Minibinder variants against a bacterial IDEAL domain-containing protein

A loop phenylalanine sits at the center of this site on the target, a bacterial IDEAL domain-containing protein, and both helices of a 65-residue minibinder close around it. All structures and binding changes described here come from computational prediction, not from laboratory measurement.

Target sequence: MMQLEHLQPYAIIEDGPFLRIIFDHSYVTLNVDEETYQFIPSESCEIFINKDLNKVHNLFDVFTFESGKEVLHVTVIDLMHMKEFRNELYGIIHSFYEKRTTIPAAAVQEVVQELERGNILRLIDRAIDEGEEAAFVELTNRLSEYEGKVEE

Starting binder: SPELARATRNFRAIAASFERYVRVYLEKKARGETETDDFDNEDTLKLVTDEFEARRAELIAVLRQ

Folding the sequences together gives this model.
């Protein structure tokens, strides 16, 4: 049985359409069969929140956890299956937005959303220039969803 | 190659997690719980499925090199 013990962001960065929640070792701990596993930032160490969709973007990124010599690889979607993980994550996101704004949220959101749309277009241009097909497909899908065009 | 080894390990983890998500989704759907669930719902199932297929296609492309 896997349960969340501790979840604390190391840093939170706004990056265009994404809110990047960055973790470091010991900032995330799990209990698995009464053993404590500590997060190791050996591959993925971030959760990307799509700010337009209000959804986790990188559901299939793999986080590494350790307990002594035991290693556990956990996808972000596995973490999202734990209700306490989702609640803690939503709390982190909510607290971040509360702390940074002293202006009405709707007015700020409108300006930020327009800047984010422009940043998505810039990232698409970069993906084209660098030949990154997966990023291009992902960013163009996200632009469609931002403009209210739901294909799902 | 190191790229192939990493891609294969990641795909194995991804496939297992996709199977777990689908299994939980179907169990909740049988109980009529997916329409109000904040994660195990039809919108999330579509996003999960689309992402899984994209990661599968990436691995296939690497294997064919």
């Amino acid at each position: 049985m896997m349960q969340l013990e501790h979840l604390q962001p190391y840093a939170i960065i706004e990056d265009g359409p994404f809110l990047r929640i960055i973790f470091d070792h010991s900032y995330v701990t799990l209990n698995v069969d009464e053993e404590t596993y500590q997060f190791i930032p050996s591959e993925s160490c971030e959760i990307f929140i799509n700010k337009d969709l209000n959804k986790v973007h990188n559901l299939f990124d793999v986080f590494t956890f350790e307990s002594g010599k035991e290693v556990l690889h956990v996808t972000v979607i596995d973490l999202m299956h734990m209700k306490e993980f989702r609640n803690e994550l939503y709390g982190i996101i909510h607290s971040f937005y509360e702390k940074r704004t002293t202006i009405p949220a709707a007015a700020v959101q409108e300006v930020v959303q327009e800047l984010e749309r422009g940043n998505i277009l810039r990232l698409i241009d970069r993906a084209i220039d660098e030949g990154e097909e997966a990023a291009f497909v992902e960013l163009t899908n996200r632009l469609s969803e931002y403009e209210g065009k739901v294909e799902e | 190659s190191p790229e192939l080894a990493r891609a294969t390990r990641n795909f194995r983890a991804i496939a297992a997690s996709f199977e777990r998500y689908v299994r939980v989704y179907l169990e909740k759907k049988a109980r009529g719980e997916t329409e109000t669930d904040d994660f195990d719902n039809e919108d999330t199932l579509k996003l999960v499925t689309d992402e899984f297929e994209a990661r599968r296609a990436e691995l296939i492309a690497v294997l064919r090199q």

That phenylalanine is target F60, surrounded by binder I14 and F18 from helix 1 and V48, E51 and F52 from helix 2. The binder's connecting loop lies against target H81 and R86. Each step makes one mutation in the template, the best binder so far.

1. R20Y replaces a helix 1 arginine that forms a salt bridge with target D78. The mutation is predicted to destabilize the complex severely, and the template stays. No reliable pose emerges, but the likely cost is the charge pair, which a neutral tyrosine cannot supply.

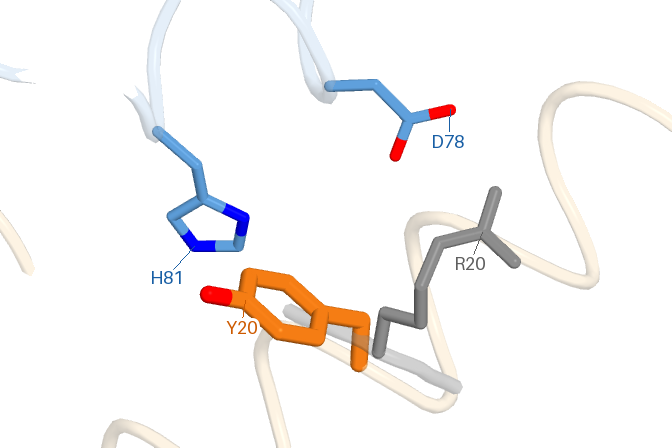
R20Y laid onto the template's pose near target D78 and H81, with the old side chain gray, the new one orange and target residues blue. In every panel, a dashed line is a polar contact in that particular model; the text goes by what most predictions agree on, which may be fewer bonds.

2. S17V changes a helix 1 serine that rests against target T75 and hydrogen-bonds to it. Predicted binding is greatly reduced, so serine stays. The variant cannot be placed with confidence; valine lacks the hydroxyl and may be too broad for the space.

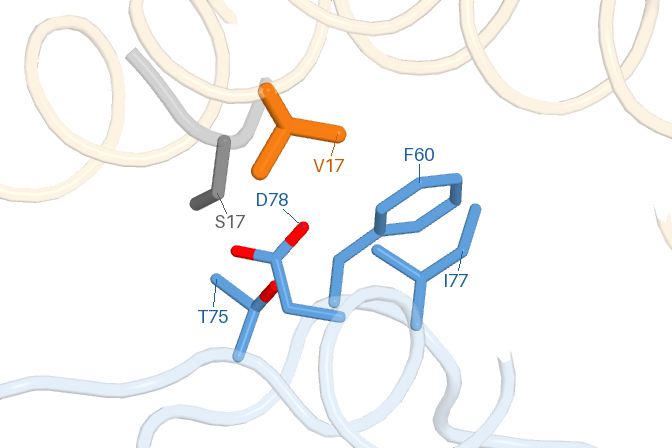
S17V with target F60, T75, I77 and D78.

3. V24T alters a helix 1 valine that only grazes target H81. Predicted binding is essentially unchanged, and the template keeps valine. Threonine grazes the same histidine, probably too lightly for the added polarity to matter.

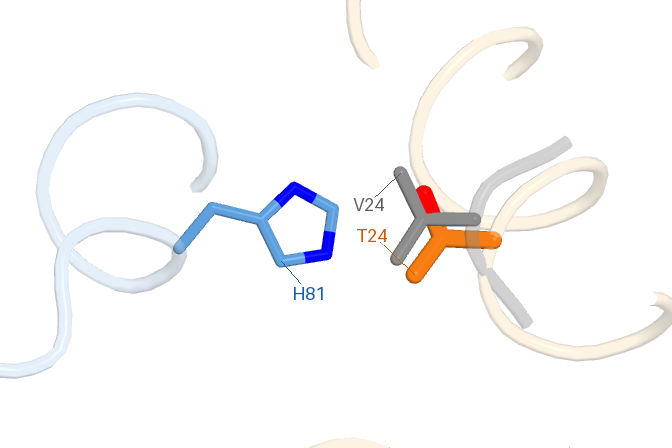
V24T beside target H81.

4. S17L puts a longer hydrophobic side chain in place of the serine bonded to target T75. This is predicted to destabilize the complex strongly and is dropped. There is no dependable pose to inspect, though crowding would explain both this result and that of valine.

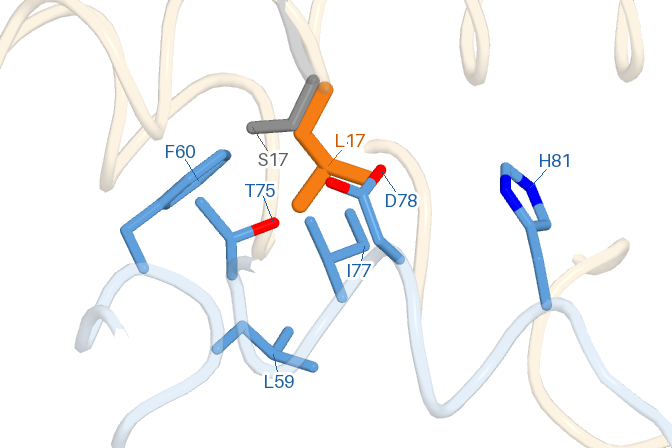
S17L laid onto the template's pose, among target residues including F60, T75, I77 and D78.

5. I14E swaps a helix 1 isoleucine, packed against target F60, for glutamate. Predicted binding falls sharply, and isoleucine is retained. The pose is uncertain, but burying a carboxylate against a phenyl ring would presumably strip away its water without offering a partner charge.

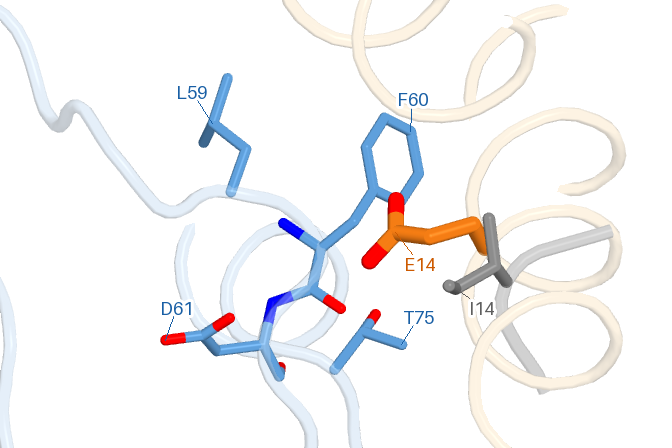
I14E laid onto the template's pose near target L59, F60, D61 and T75.

6. F39V shrinks the binder's loop phenylalanine, which nestles among target L59, I77, M80, H81 and R86. Predicted binding is reduced, and the template stands. The new contacts cannot be read reliably; valine is probably too short to span the patch that the ring covers.

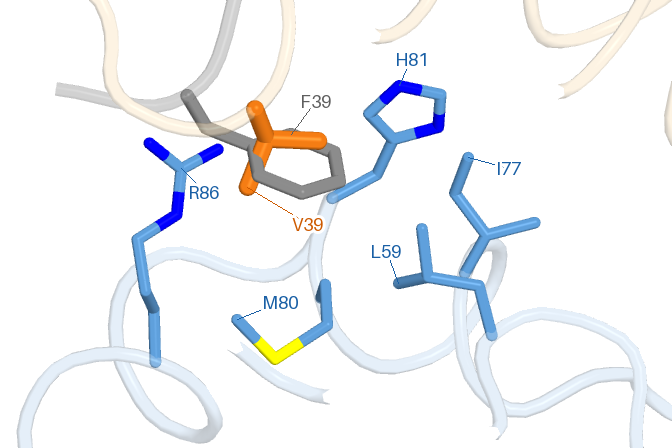
F39V with target L59, I77, M80, H81 and R86.

7. D40F replaces the next loop residue, an aspartate hydrogen-bonded to target H81. The mutation is predicted to stabilize the complex greatly, and this variant becomes the template. The new ring packs against H81, while binder F39 gives up that contact and binder D38 comes against target Y90. The histidine seems better served by an aromatic neighbor than by a hydrogen bond that must compete with water.

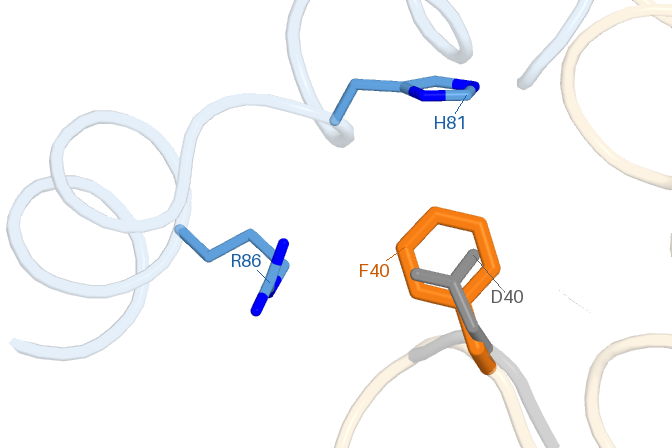
D40F with target H81 and R86.

8. E51Q turns the helix 2 glutamate lying against target F60 into its amide. Predicted binding is improved, and the mutation joins D40F in the template. Glutamine hydrogen-bonds to the backbone of target V56, H57 and L59 and packs against H57, L59 and F60. Binder L47 trades target L53 for L59, and binder D38 loses its packing with target Y90. The likely advantage is that an amide can donate hydrogen bonds to backbone carbonyls, which a carboxylate cannot.

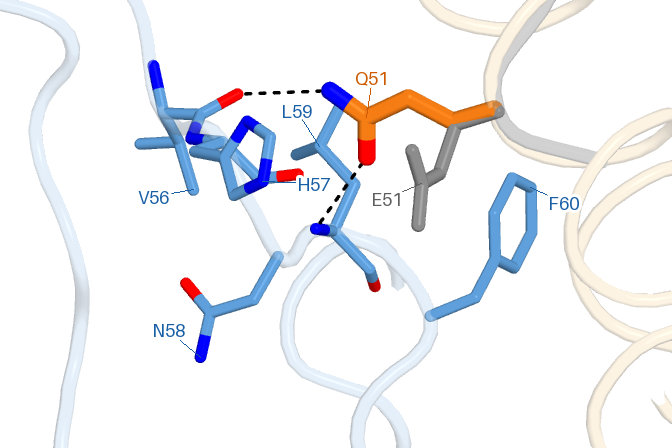
E51Q beside target V56 through F60, with the old binder laid onto the new pose.

9. D43E lengthens a helix 2 aspartate that has no consistent contact with the target. Predicted binding stays about level, so the mutation is not kept. Glutamate just brushes target K55, apparently without forming a useful charge pair.

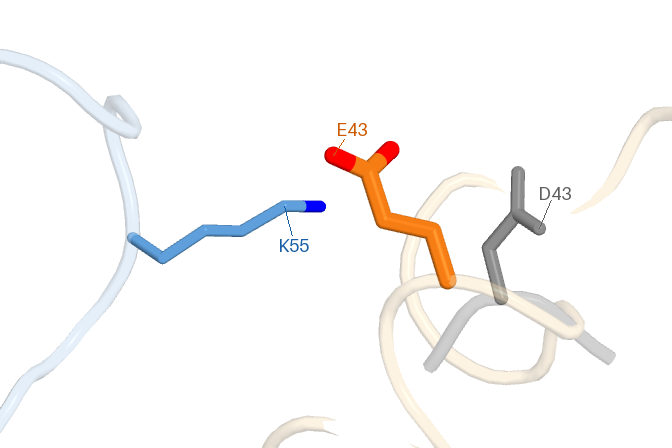
D43E near target K55.

10. R55G removes a helix 2 side chain that lies against target F60, hydrogen-bonds to its backbone and forms a salt bridge with target D61. The complex is predicted to be destabilized, and arginine stays. Glycine makes no lasting contact, and binder N10 leaves target V62, although binder S17 gains contacts with target F60 and D78. The missing arginine interactions probably explain the loss, and glycine may also loosen the helix.

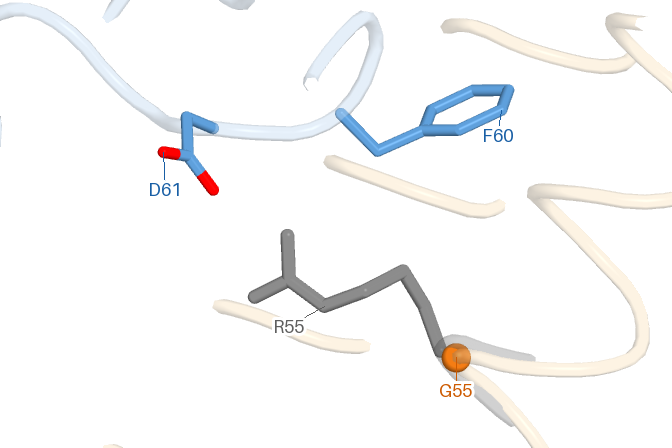
R55G with target F60 and D61.

11. R6M replaces an arginine early in helix 1 that packs and pairs its charge with target E43. There is no appreciable change in predicted binding, and the template holds. Methionine still lies against E43, while binder L47 slips off target L59. This salt bridge seems to contribute little.

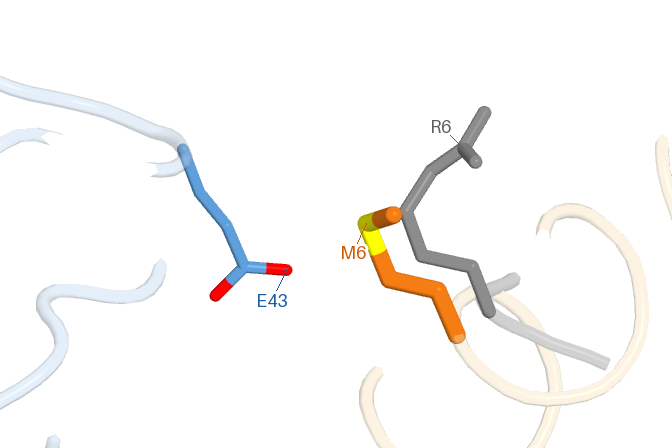
R6M beside target E43.

12. T49I changes a helix 2 threonine with no regular partner on the target. Predicted binding is about the same, and threonine remains. Isoleucine finds no partner either, which probably explains the result; binder L47 again loses target L59 at no evident cost.

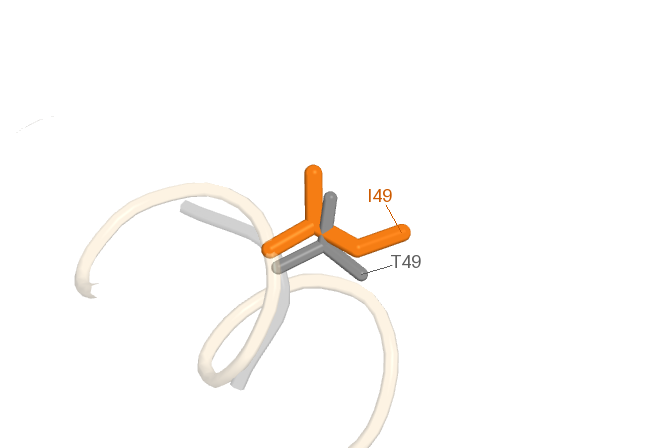
T49I, with no target residue close enough to be drawn.

13. A13L enlarges a helix 1 alanine that scarcely reaches target T75. It is predicted to stabilize the complex and is carried forward with D40F and E51Q. Leucine packs against target V62 and H73, plausibly covering surface that alanine leaves open. Binder R9 gains a hydrogen bond to target H73, and binder S17 packs against target F60 and bonds to D78, while binder L47 loses target L59.

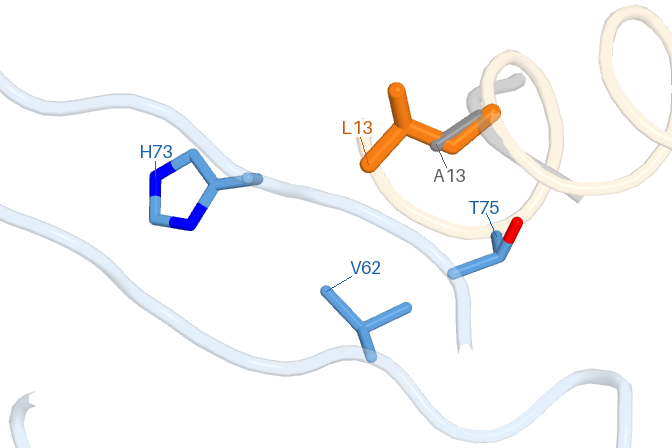
A13L with target V62, H73 and T75.

14. S17H substitutes a polar ring for the serine, which now packs against target F60 and T75 and hydrogen-bonds to T75 and D78. Predicted binding is much reduced, and the template keeps serine. Histidine contacts target V74, T75 and D78 and still bonds to T75, but no longer to D78. Binder L13 and R20 pick up target T75 and H81, respectively, while binder R55 loses its bond to the target F60 backbone. Taken with valine and leucine, this suggests that size is the shared problem.

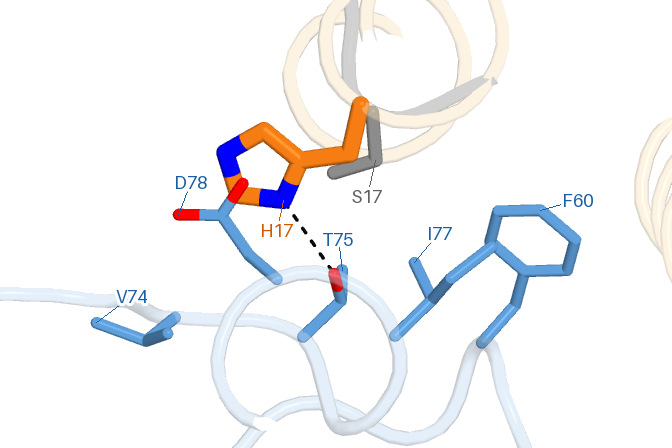
S17H with target F60, V74, T75, I77 and D78.

15. L47V shortens a helix 2 leucine that rests on target K55. Predicted binding is effectively unchanged, so leucine stays. Valine reaches the same lysine, and the extra length appears unnecessary.

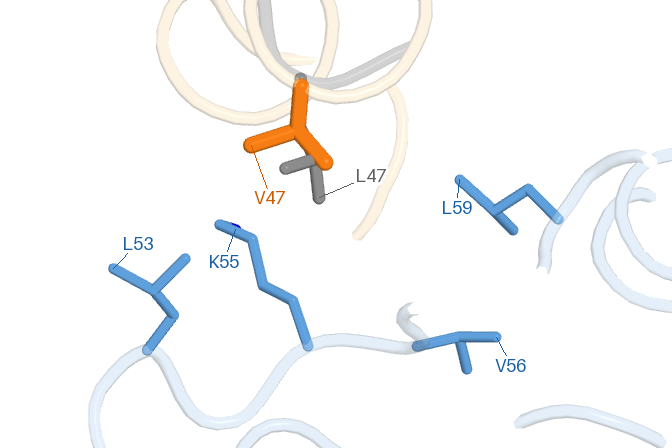
L47V with target L53, K55, V56 and L59.

16. R6E reverses the charge of the helix 1 arginine packed against target E43. The complex is predicted to be about as stable as before, and the mutation is left out. Glutamate still lies against E43 despite their like charges, and binder L13 gains contact with target T75. As with methionine, charge seems unimportant here, perhaps because water screens it.

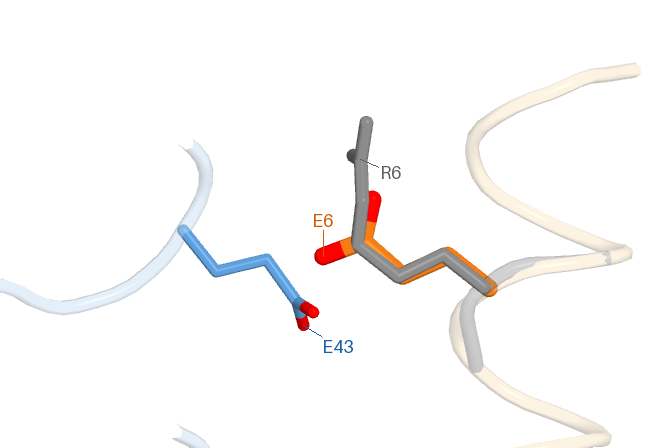
R6E beside target E43.

17. D37W puts tryptophan in place of a loop aspartate that only skims target R86. A large reduction in predicted binding follows, and the template is retained. Tryptophan packs against target Y90 and binder R20 meets target H81, but binder D38 loses its salt bridge to target R86 and its hydrogen bond to Y90. The bulky ring probably displaces its neighbor from interactions worth more than the added packing.

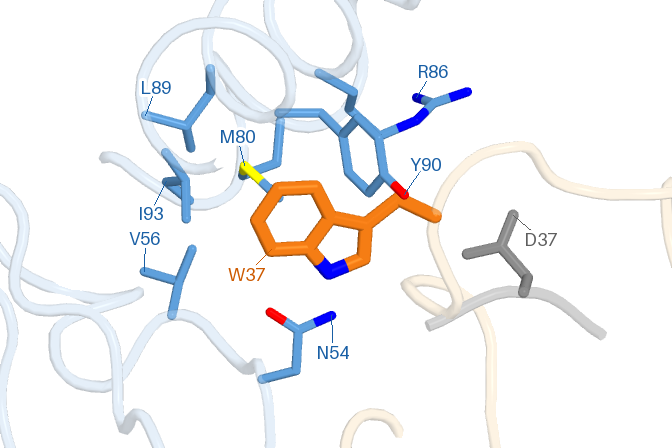
D37W near target residues including M80, R86 and Y90, with the old binder laid onto the new pose.

The best design of the series is the variant from step 13, carrying A13L, D40F and E51Q. Its interface is modelled with confidence, and its predicted binding is greatly improved over the start.

Final binder: SPELARATRNFRLIAASFERYVRVYLEKKARGETETDDFFNEDTLKLVTDQFEARRAELIAVLRQ

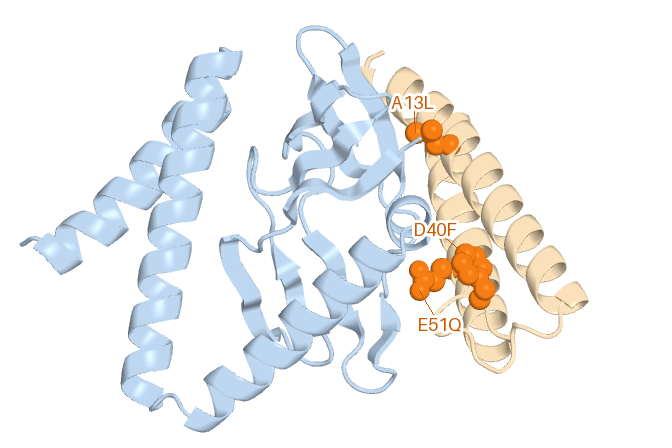
The whole final complex, with the target pale blue, the binder pale orange and the side chains that differ from the start as orange spheres.

The predictions favor a binder that encloses target F60 in hydrophobic side chains, here I14, F18, V48 and F52, although only I14 is tested. Beside that core they favor leucine at binder position 13 against target V62 and H73, an amide at 51 for the target's backbone, and arginines at 20 and 55 for target D78 and D61. In the binder's loop they prefer aromatic rings at 39, on the patch around target I77 and M80, and at 40, against target H81.

Binder position 17 does best as a small serine, while the substitutions tried at 6, 24, 43, 47 and 49 make little predicted difference. The changes to avoid, on these predictions, are a negative charge at 14, added bulk at 17, a smaller side chain at 39, loss of the arginine at 20 or 55, and a large ring at 37 that may pull binder D38 away from target R86 and Y90.